# Side-chain substitutions in a minibinder for an Aphidius gifuensis protein

The target is a lipocalin/cytosolic fatty-acid binding domain-containing protein from Aphidius gifuensis.

Target sequence: MVPIIGKYFYDKSEGFEKYLSKIGVSIDGEAIKHIGQSKPELEVALLDDKYTITVTNGNKTIVNSFKLGEKFTETLPIGAVLETIVSTDNEKFTFVSTLPDGNSVIREYLFTLEGITVSLSEKKFGVKATRWYKRKN

Starting binder: GKTEEEIRAELIEQIKSLAKKLIRVFRELAKEFGSESFEKKMKEFERLEKMDLDGFSEEELREILIELKNMFILIGLIVEFYIPKSQ

Computed backbone of the complex, before any changes:
């Protein structure tokens, strides 16, 4: 059984340069891979029926808590907020977020023994990007 | 209760406030990655921050605010772990 609870750190990403180009930002795909080079830490915790995801980068921390199936206001590290619902299917957690223009963004967190594979896609453009985290033992 | 004048003032304040946040984020990204595209977007937000919005309808202001909120969320999802240095 793959554990969900634990600590993870950023590893690498792919495909975000194509996503950026759709919103008017042109950047080399190699350059964008280094956004996570500070190796921020992600912790997943569960108390009763409430999940808490904590992101720490240096001395700064962002915390989001949610119950499965229940809409919540998610805060991103840059300070943006969005409405999100999370569901699960075994080791896959699906975050569905609705943007103010009605577009949907889907993030699928697939937990493995190595860590997390996160695929980000959004409904309007059909663009996919992937982010990997390694499990911290 | 709010009047149309009060609603428009609130929308304008939210637009200007969000434009300032976007300017800061894109300035930092432009410095970090040296990309002209981040700088170009930053300048677009600077023009909006300085623009006289009193001539815009409530509907136009809501559309502008939605576009800014979308941009802020989308860039936030892309740069997921970036926590701005100037908070």
């Amino acid at each position: 059984m793959v554990p969900i609870i634990g600590k993870y750190f950023y590893d690498k990403s792919e495909g975000f340069e194509k996503y950026l180009s759709k919103i008017g930002v042109s950047i080399d795909g190699e350059a964008i891979k280094h956004i996570g080079q500070s190796k921020p830490e992600l912790e997943v915790a569960l108390l009763d029926d409430k999940y808490t995801i904590t992101v720490t980068n240096g001395n700064k921390t962002i915390v989001n808590s949610f119950k499965l199936g229940e809409k919540f206001t998610e805060t991103l590290p840059i300070g943006a907020v969005l409405e999100t619902i999370v569901s699960t299917d075994n080791e896959k957690f699906t975050f569905v977020s609705t943007l103010p223009d009605g577009n949907s963004v889907i993030r699928e967190y697939l937990f493995t023994l190595e860590g997390i594979t996160v695929s980000l896609s959004e409904k309007k453009f059909g663009v996919k990007a992937t982010r990997w985290y390694k499990r911290k033992n | 209760g709010k009047t149309e004048e009060e609603i428009r003032a609130e929308l304008i304040e939210q637009i200007k406030s969000l434009a300032k946040k976007l300017i800061r984020v894109f300035r930092e990204l432009a410095k970090e990655f040296g990309s002209e595209s981040f700088e170009k977007k930053m300048k677009e937000f600077e023009r909006l921050e300085k623009m006289d919005l009193d001539g815009f309808s409530e509907e136009e202001l809501r559309e502008i605010l939605i576009e800014l909120k979308n941009m802020f969320i989308l860039i936030g999802l892309i740069v997921e772990f970036y926590i701005p240095k100037s908070q």

Every structure and binding outcome here is computed rather than measured.

## F38→M + I66→V + K69→E + F81→I

Binder F38 packs against target V25 and I27, while binder I66 and K69 meet target P100. The binder's loop residue F81 lies among target Y10, P40 and Y133. Should these substitutions be avoided?

Result: Not necessarily; they are predicted to be neutral, and the starting binder remains the parent sequence. I81 trades most of phenylalanine's contacts for target I35 and R131, suggesting that a ring is optional here.

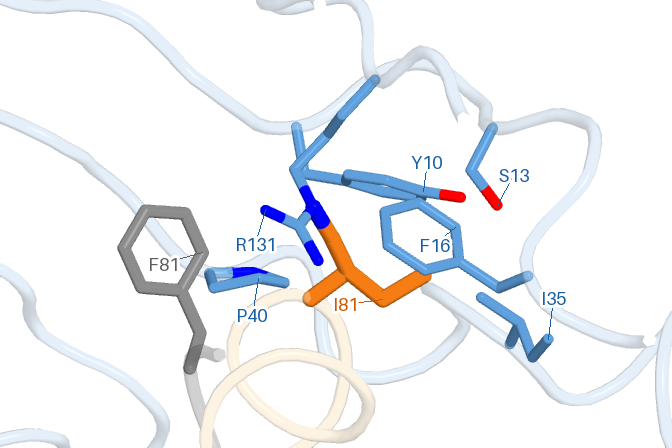
F81→I near target Y10, I35 and R131, with the old binder laid onto the new pose (old side chain gray, new orange, target blue). Dashes in these pictures mark polar contacts in a single prediction; a bond that most other predictions lack is treated as absent in the text.

## F72→L + L77→Q

On the binder's third helix, F72 covers target I78, G79 and A80, and L77 nestles against target L76, L82, V105 and R107. Does this pair strengthen, weaken or preserve binding?

Result: It weakens it greatly, by this estimate. Q77 hydrogen-bonds to target Y19 but keeps only V105 as a packing partner. A polar amide probably suits this greasy pocket poorly, though the smaller L72 may contribute.

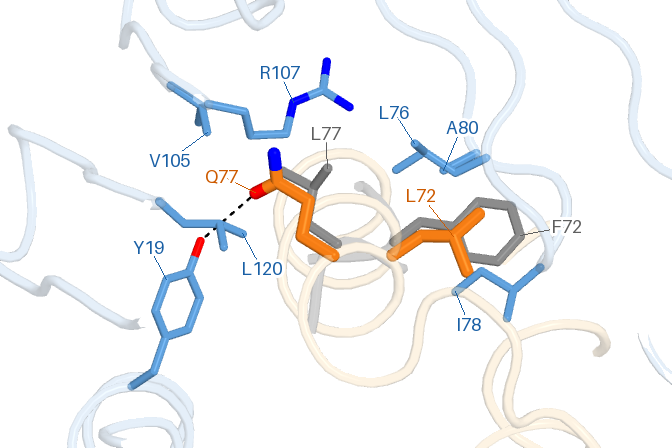
L77→Q and F72→L near target Y19, I78 and V105.

## F38→L + I73→R + E80→I + Y82→I

Binder F38 contacts target V25 and I27, and I73 packs against target L82, L99 and P100. In the binder's loop, E80 forms a salt bridge with target R131, while Y82 grazes target P77. Which binds more strongly, variant or parent?

Result: The parent, by a wide predicted margin. The variant finds no reliable binding position. Forcing charged R73 among hydrophobic side chains is a plausible cause, though not an isolated one.

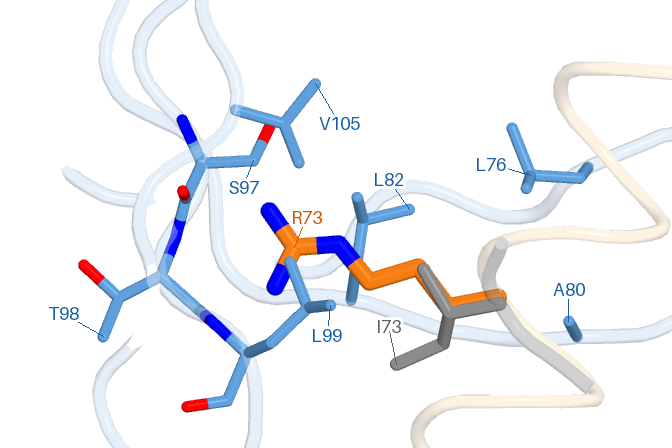
I73→R, laid onto the earlier pose, near target L82 and L99.

## S37→E + F38→Y + I78→L + E80→P

Binder S37 and F38 hold the target's V25–I27 loop. Binder I78 touches target F16, Y19 and L20, and E80 pairs with target R131. Would this variant be preferred?

Result: No, the parent is predicted to bind better. E37 and Y38 both lose target V25, and L78 loses a backbone hydrogen bond to target R131. Either change could matter.

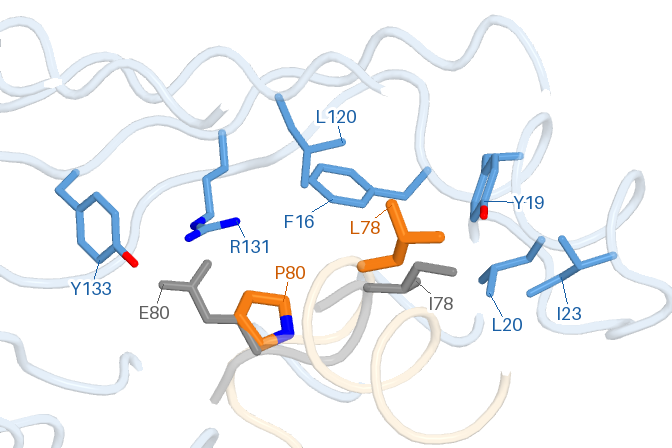
I78→L and E80→P near target F16, Y19 and R131.

## I78→A + E80→P

Binder I78 ends the third helix against target F16, Y19 and L20, and E80 bonds with target Y109 and R131. Does this pair leave the target more firmly bound?

Result: Yes, more firmly in the prediction, and this becomes the parent sequence. A78 retains isoleucine's contacts, P80 packs against target R131, and binder L74 gains a backbone hydrogen bond to target Y19. Less bulk and a stiffer loop may seat the helix better, even without the salt bridge.

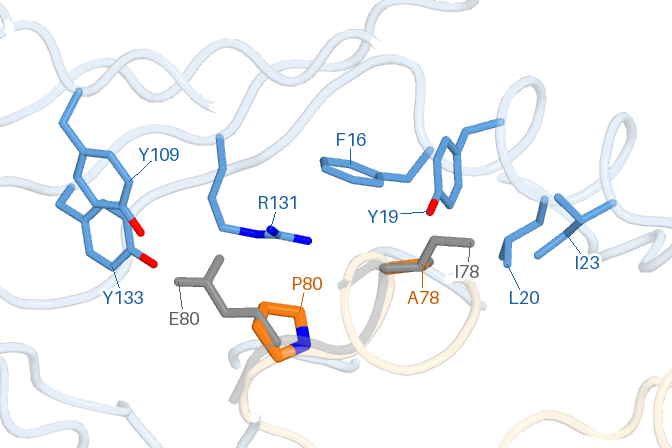
I78→A and E80→P near target Y19, L20 and R131.

## F33→Y + I83→P

F33, on the binder's first helix, contacts target I27, A31 and I35. Binder I83 rests on target K60. Could these substitutions boost binding?

Result: No, they are expected to reduce it. Y33 loses target I27, P83 leaves target K60, and binder F81 loses its backbone hydrogen bond to target N57. Proline may distort this stretch of loop.

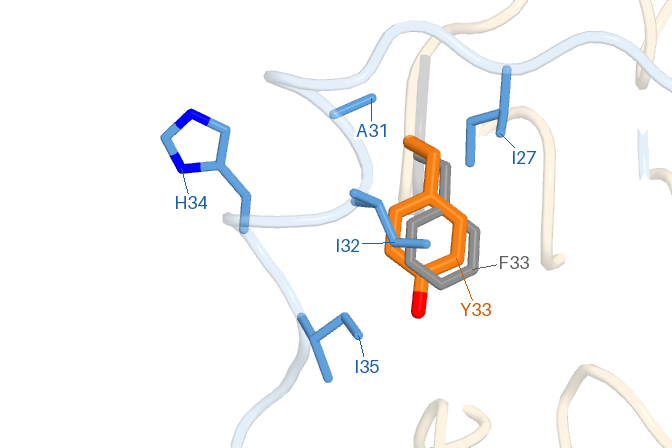
F33→Y near target I27, A31 and I35.

## N70→H + F72→D + L74→W + V79→E

Binder N70 hydrogen-bonds to target D101, F72 covers target I78–A80, L74 contacts target Y19, I23 and L99, and V79 brushes target I35. Should this combination be avoided?

Result: Yes, predicted binding drops. W74 reaches further, to target E122 and F125, but H70 loses the hydrogen bond and D72 touches only target A80. Extra bulk and new acidic groups may fit these largely nonpolar surfaces badly.

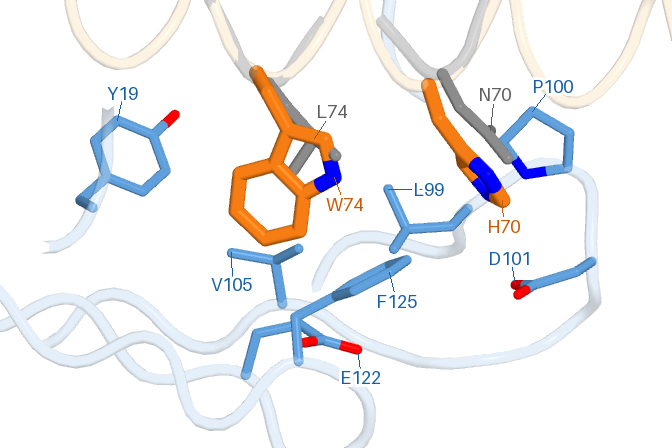
L74→W and N70→H near target Y19, D101 and F125.

## N70→S + I83→T

Binder N70 bonds with target D101, and I83 leans on target K60. What is the best estimate of this pair's effect?

Result: Predicted binding is preserved, and the parent stays. S70 hydrogen-bonds to the backbone of target D101, while T83 has no lasting contact. Neither original side chain seems essential.

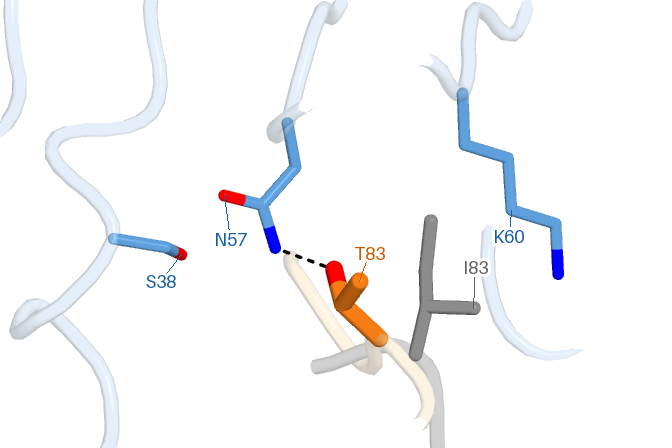
I83→T near target N57 and K60.

## F81→D + I83→T

Binder F81 packs among target Y10, P40, V55, R131 and Y133, with I83 against target K60. How does the variant rank against the parent?

Result: They look equivalent in the model, so nothing is carried forward. D81 forms a salt bridge with target R131 and a hydrogen bond with Y133, which may compensate for the missing ring.

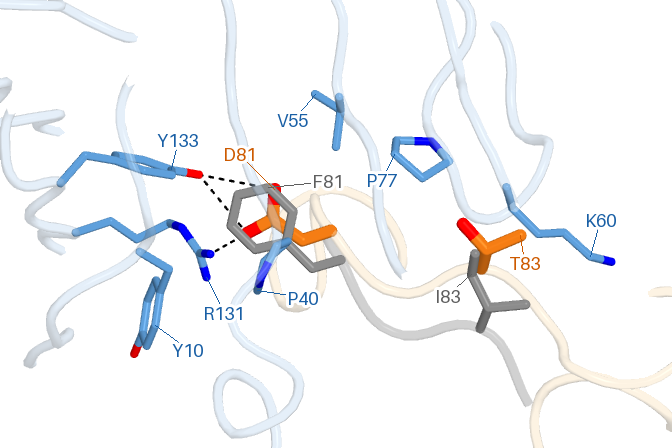
F81→D and I83→T near target K60, R131 and Y133.

## L74→M + F81→Y

Binder L74 sits against target Y19, I23 and L99, and F81 contacts the target patch around Y10 and P40. Would this variant be preferred?

Result: No; neither is predicted to bind better, and the parent stays. Flexible, nonpolar M74 reproduces leucine's contacts. Y81 packs less extensively, apparently at little cost.

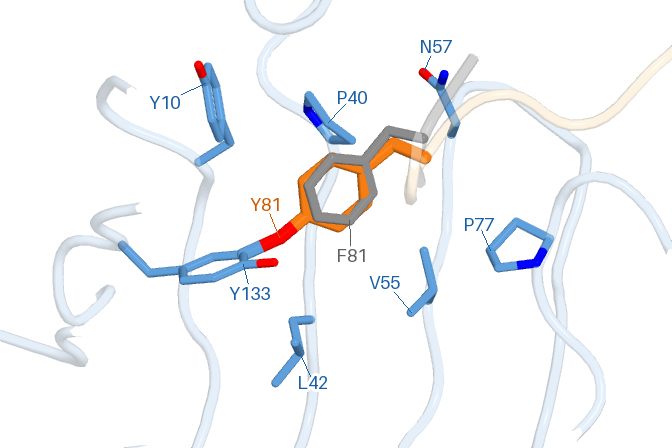
F81→Y near target Y10, P40 and N57.

## S37→Q + I73→V + P80→V + I83→P

Binder S37 hydrogen-bonds to the backbone of target S26, and I73 spans target V81, L82, L99 and P100. Binder P80 and I83 touch target R131 and K60, respectively. Is the variant's hold any firmer?

Result: No, it is modelled as less firm. Q37 loses the hydrogen bond, and the shorter V73 misses target V81 and P100. New loop contacts from V80 and P83 apparently fail to compensate.

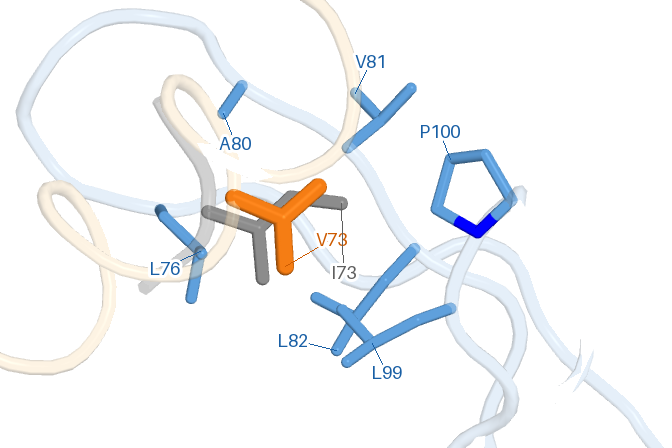
I73→V near target V81, L82, L99 and P100.

## E36→P + E67→D + V79→F + I83→T

Binder E36 and E67 make no consistent target contact, V79 only skims target I35 and I78, and I83 meets target K60. Could this set boost binding?

Result: Yes, a boost is predicted, and this becomes the parent sequence. F79 packs against target L20 and I35, and T83 hydrogen-bonds to the backbone of target P77. Since T83 appeared in neutral designs, the larger hydrophobic F79 is the likelier contributor, although P36 and D67 could act indirectly.

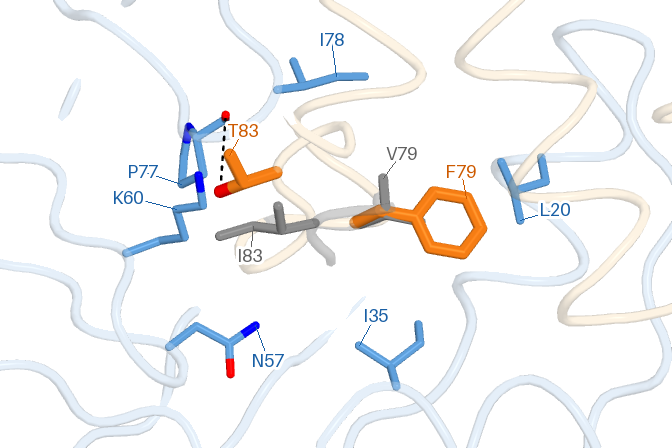
I83→T and V79→F near target L20, I35 and P77.

## S37→T + P84→A

Binder S37 fits against target V25 and S26, and P84 packs on target I78. Should this pair be avoided?

Result: Yes, computed binding falls. T37 keeps serine's contacts, but binder S35 loses its hydrogen bond to target S26. A84 and binder Y82 both leave target I78, suggesting that proline helps position the tail.

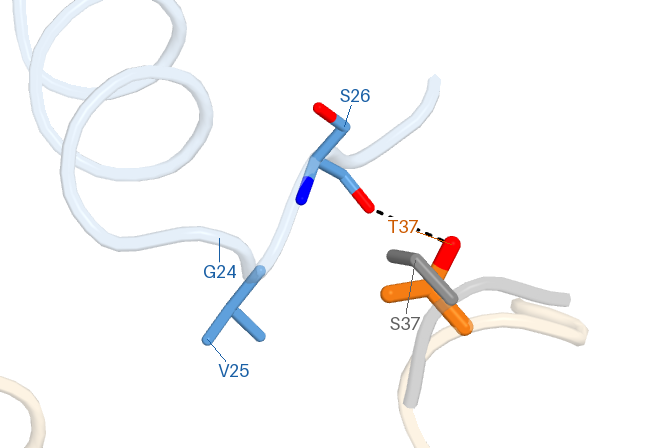
S37→T beside target G24, V25 and S26.

## K41→R + K69→R + N70→Y + F72→E

Binder K41 touches target G24, K69 touches target P100, N70 bonds with target D101, and F72 covers target I78–A80. Is binding strengthened, weakened or preserved?

Result: Preserved, by this estimate, so the parent stays. Y70 hydrogen-bonds to target D101 and N103 and packs against K124 and F125, while E72 retains only target A80. Gains and losses may cancel.

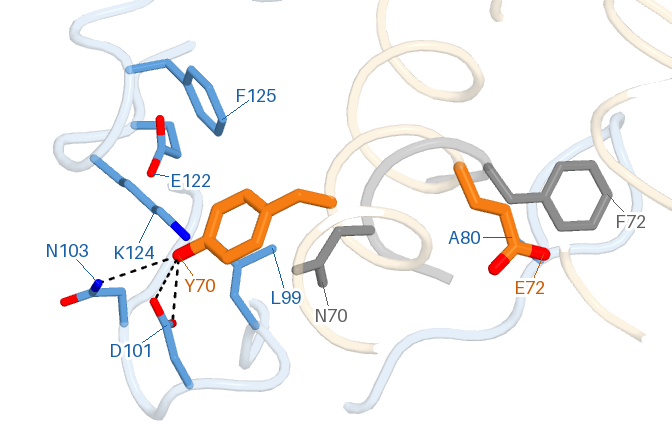
N70→Y and F72→E near target A80, D101 and F125.

## V25→H + K69→R + L77→A + S86→A

Binder V25 contacts target I78, K69 meets target P100, and L77 fills the pocket at target L76, V105 and R107. Binder S86 has no regular partner. Which ranks higher, variant or parent?

Result: The parent is predicted to bind far more strongly. A77 keeps its backbone hydrogen bond to target R131 but loses all its packing. As with glutamine here, a poorly filled pocket is the likely problem.

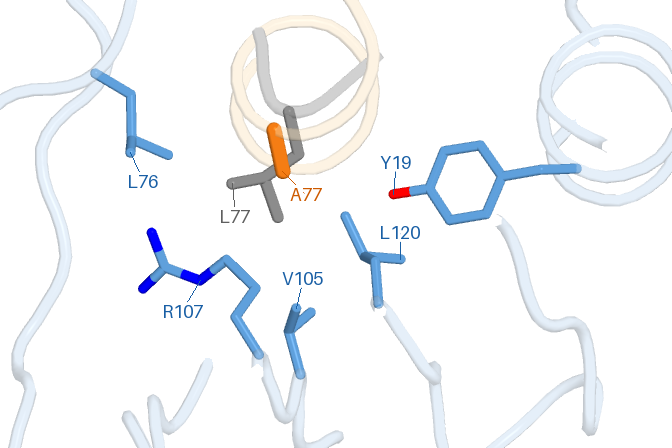
L77→A near target L76, V105 and R107.

## F26→S + K69→P + F72→D + P80→W

Binder F26, K69, F72 and P80 rest on target V25, P100, I78–A80 and R131, respectively. Would this variant be preferred?

Result: No, the parent binds much better in the prediction. The binder shifts, S26 loses contact, and W80 lands on target V55, L76 and P77. Proline within the third helix and the loss of aromatic packing could both be responsible.

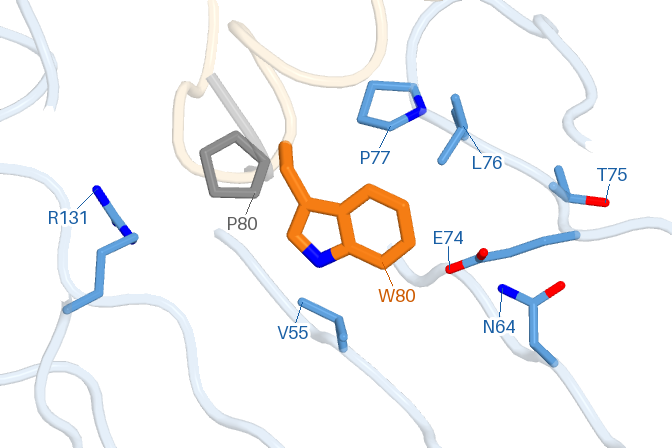
P80→W near target V55, L76 and P77.

## N70→S + L77→F

Binder N70 bonds with target D101, and L77 packs against target L76, V105 and R107. Does this pair hold the target more firmly?

Result: No, just as firmly by prediction, and the parent stays. S70 again bonds to the target backbone, and F77 adds target L82 and L120. The pocket seems to accept a larger hydrophobic group without rewarding it.

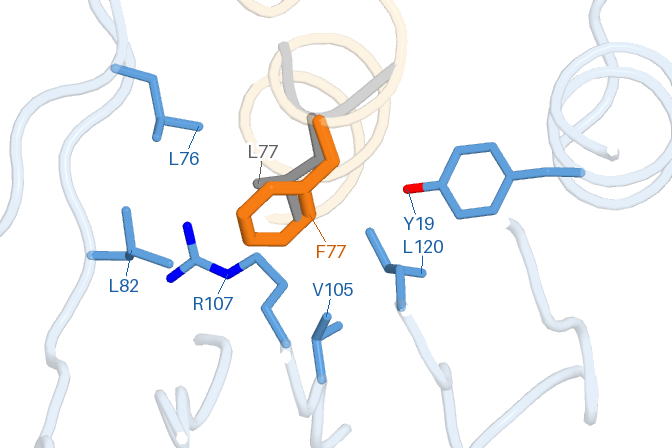
L77→F among target L76, L82, V105 and L120.

## F72→Y + L74→K + P84→A + S86→P

Binder F72 and P84 both touch target I78, L74 contacts target Y19, I23 and L99, and S86 has no stable contact. Could these substitutions boost binding?

Result: No, a reduction is predicted. Y72 adds a hydrogen bond and K74 forms a salt bridge with target E122, but K74 gives up target Y19 and L99. With A84 also drifting from target I78, lost packing probably outweighs the polar gains.

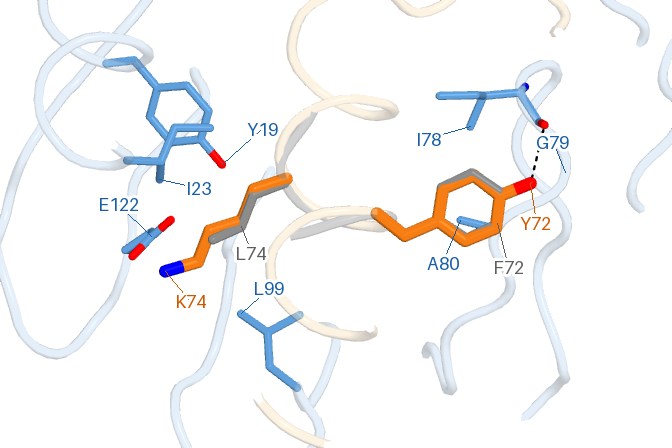
L74→K and F72→Y near target Y19, I78 and E122.

## M71→W + L74→W + G76→W + P84→Y

Binder M71 and L74 pack against target I23, G76 lightly brushes target L76 and I78, and P84 rests on target I78. Should this set be avoided?

Result: Yes, predicted binding falls sharply, and no dependable complex emerges. So many tryptophans probably overcrowd this face of the helix.

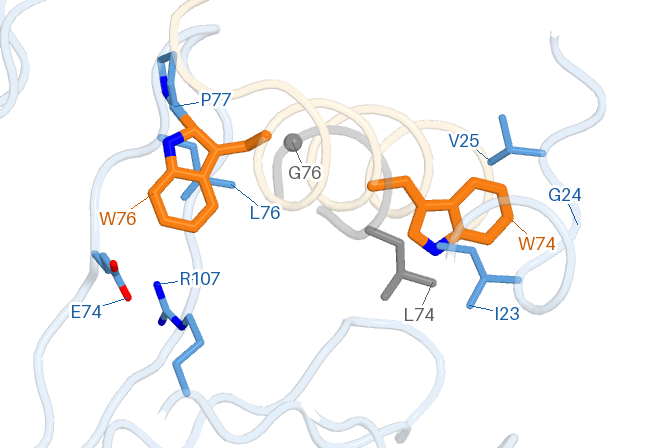
L74→W and G76→W near target I23, L76 and P77.

## What the target wants from a binder

The best design overall carries E36→P + E67→D + I78→A + V79→F + E80→P + I83→T. It has a confidently modelled interface and is predicted to bind better than the starting binder.

Final binder: GKTEEEIRAELIEQIKSLAKKLIRVFRELAKEFGSPSFEKKMKEFERLEKMDLDGFSEEELREILIDLKNMFILIGLAFPFYTPKSQ

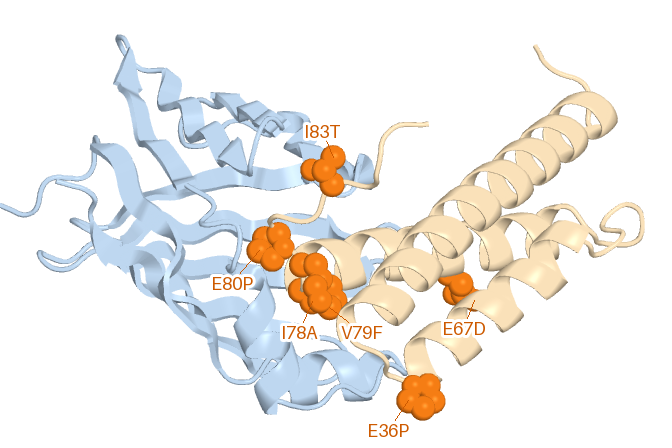
The final complex, with the target pale blue, the binder pale orange and the substituted side chains as orange spheres.

Substitutions came in groups, so preferences at single positions are inferences. The predictions favor a hydrophobic core on the binder's third helix: isoleucine at 73 against target L82 and L99, leucine or methionine at 74 against target Y19 and I23, and leucine or phenylalanine at 77 against target L76 and V105.

Beyond that core, they favor small A78 paired with P80, and F79 reaching target L20 and I35. Binder F33, S37 and F38 hold the target's V25–I27 loop, while P84 rests on target I78. Binder positions 70 and 81 are more forgiving, accepting serine or tyrosine at 70 and isoleucine, aspartate or tyrosine at 81.

The predictions disfavor charge at binder positions 73 and 74, a small or polar residue at 77, proline at 83, replacing S37 or P84, and crowding the third helix with tryptophans. New hydrogen bonds and salt bridges do not appear to make up for lost packing in the core.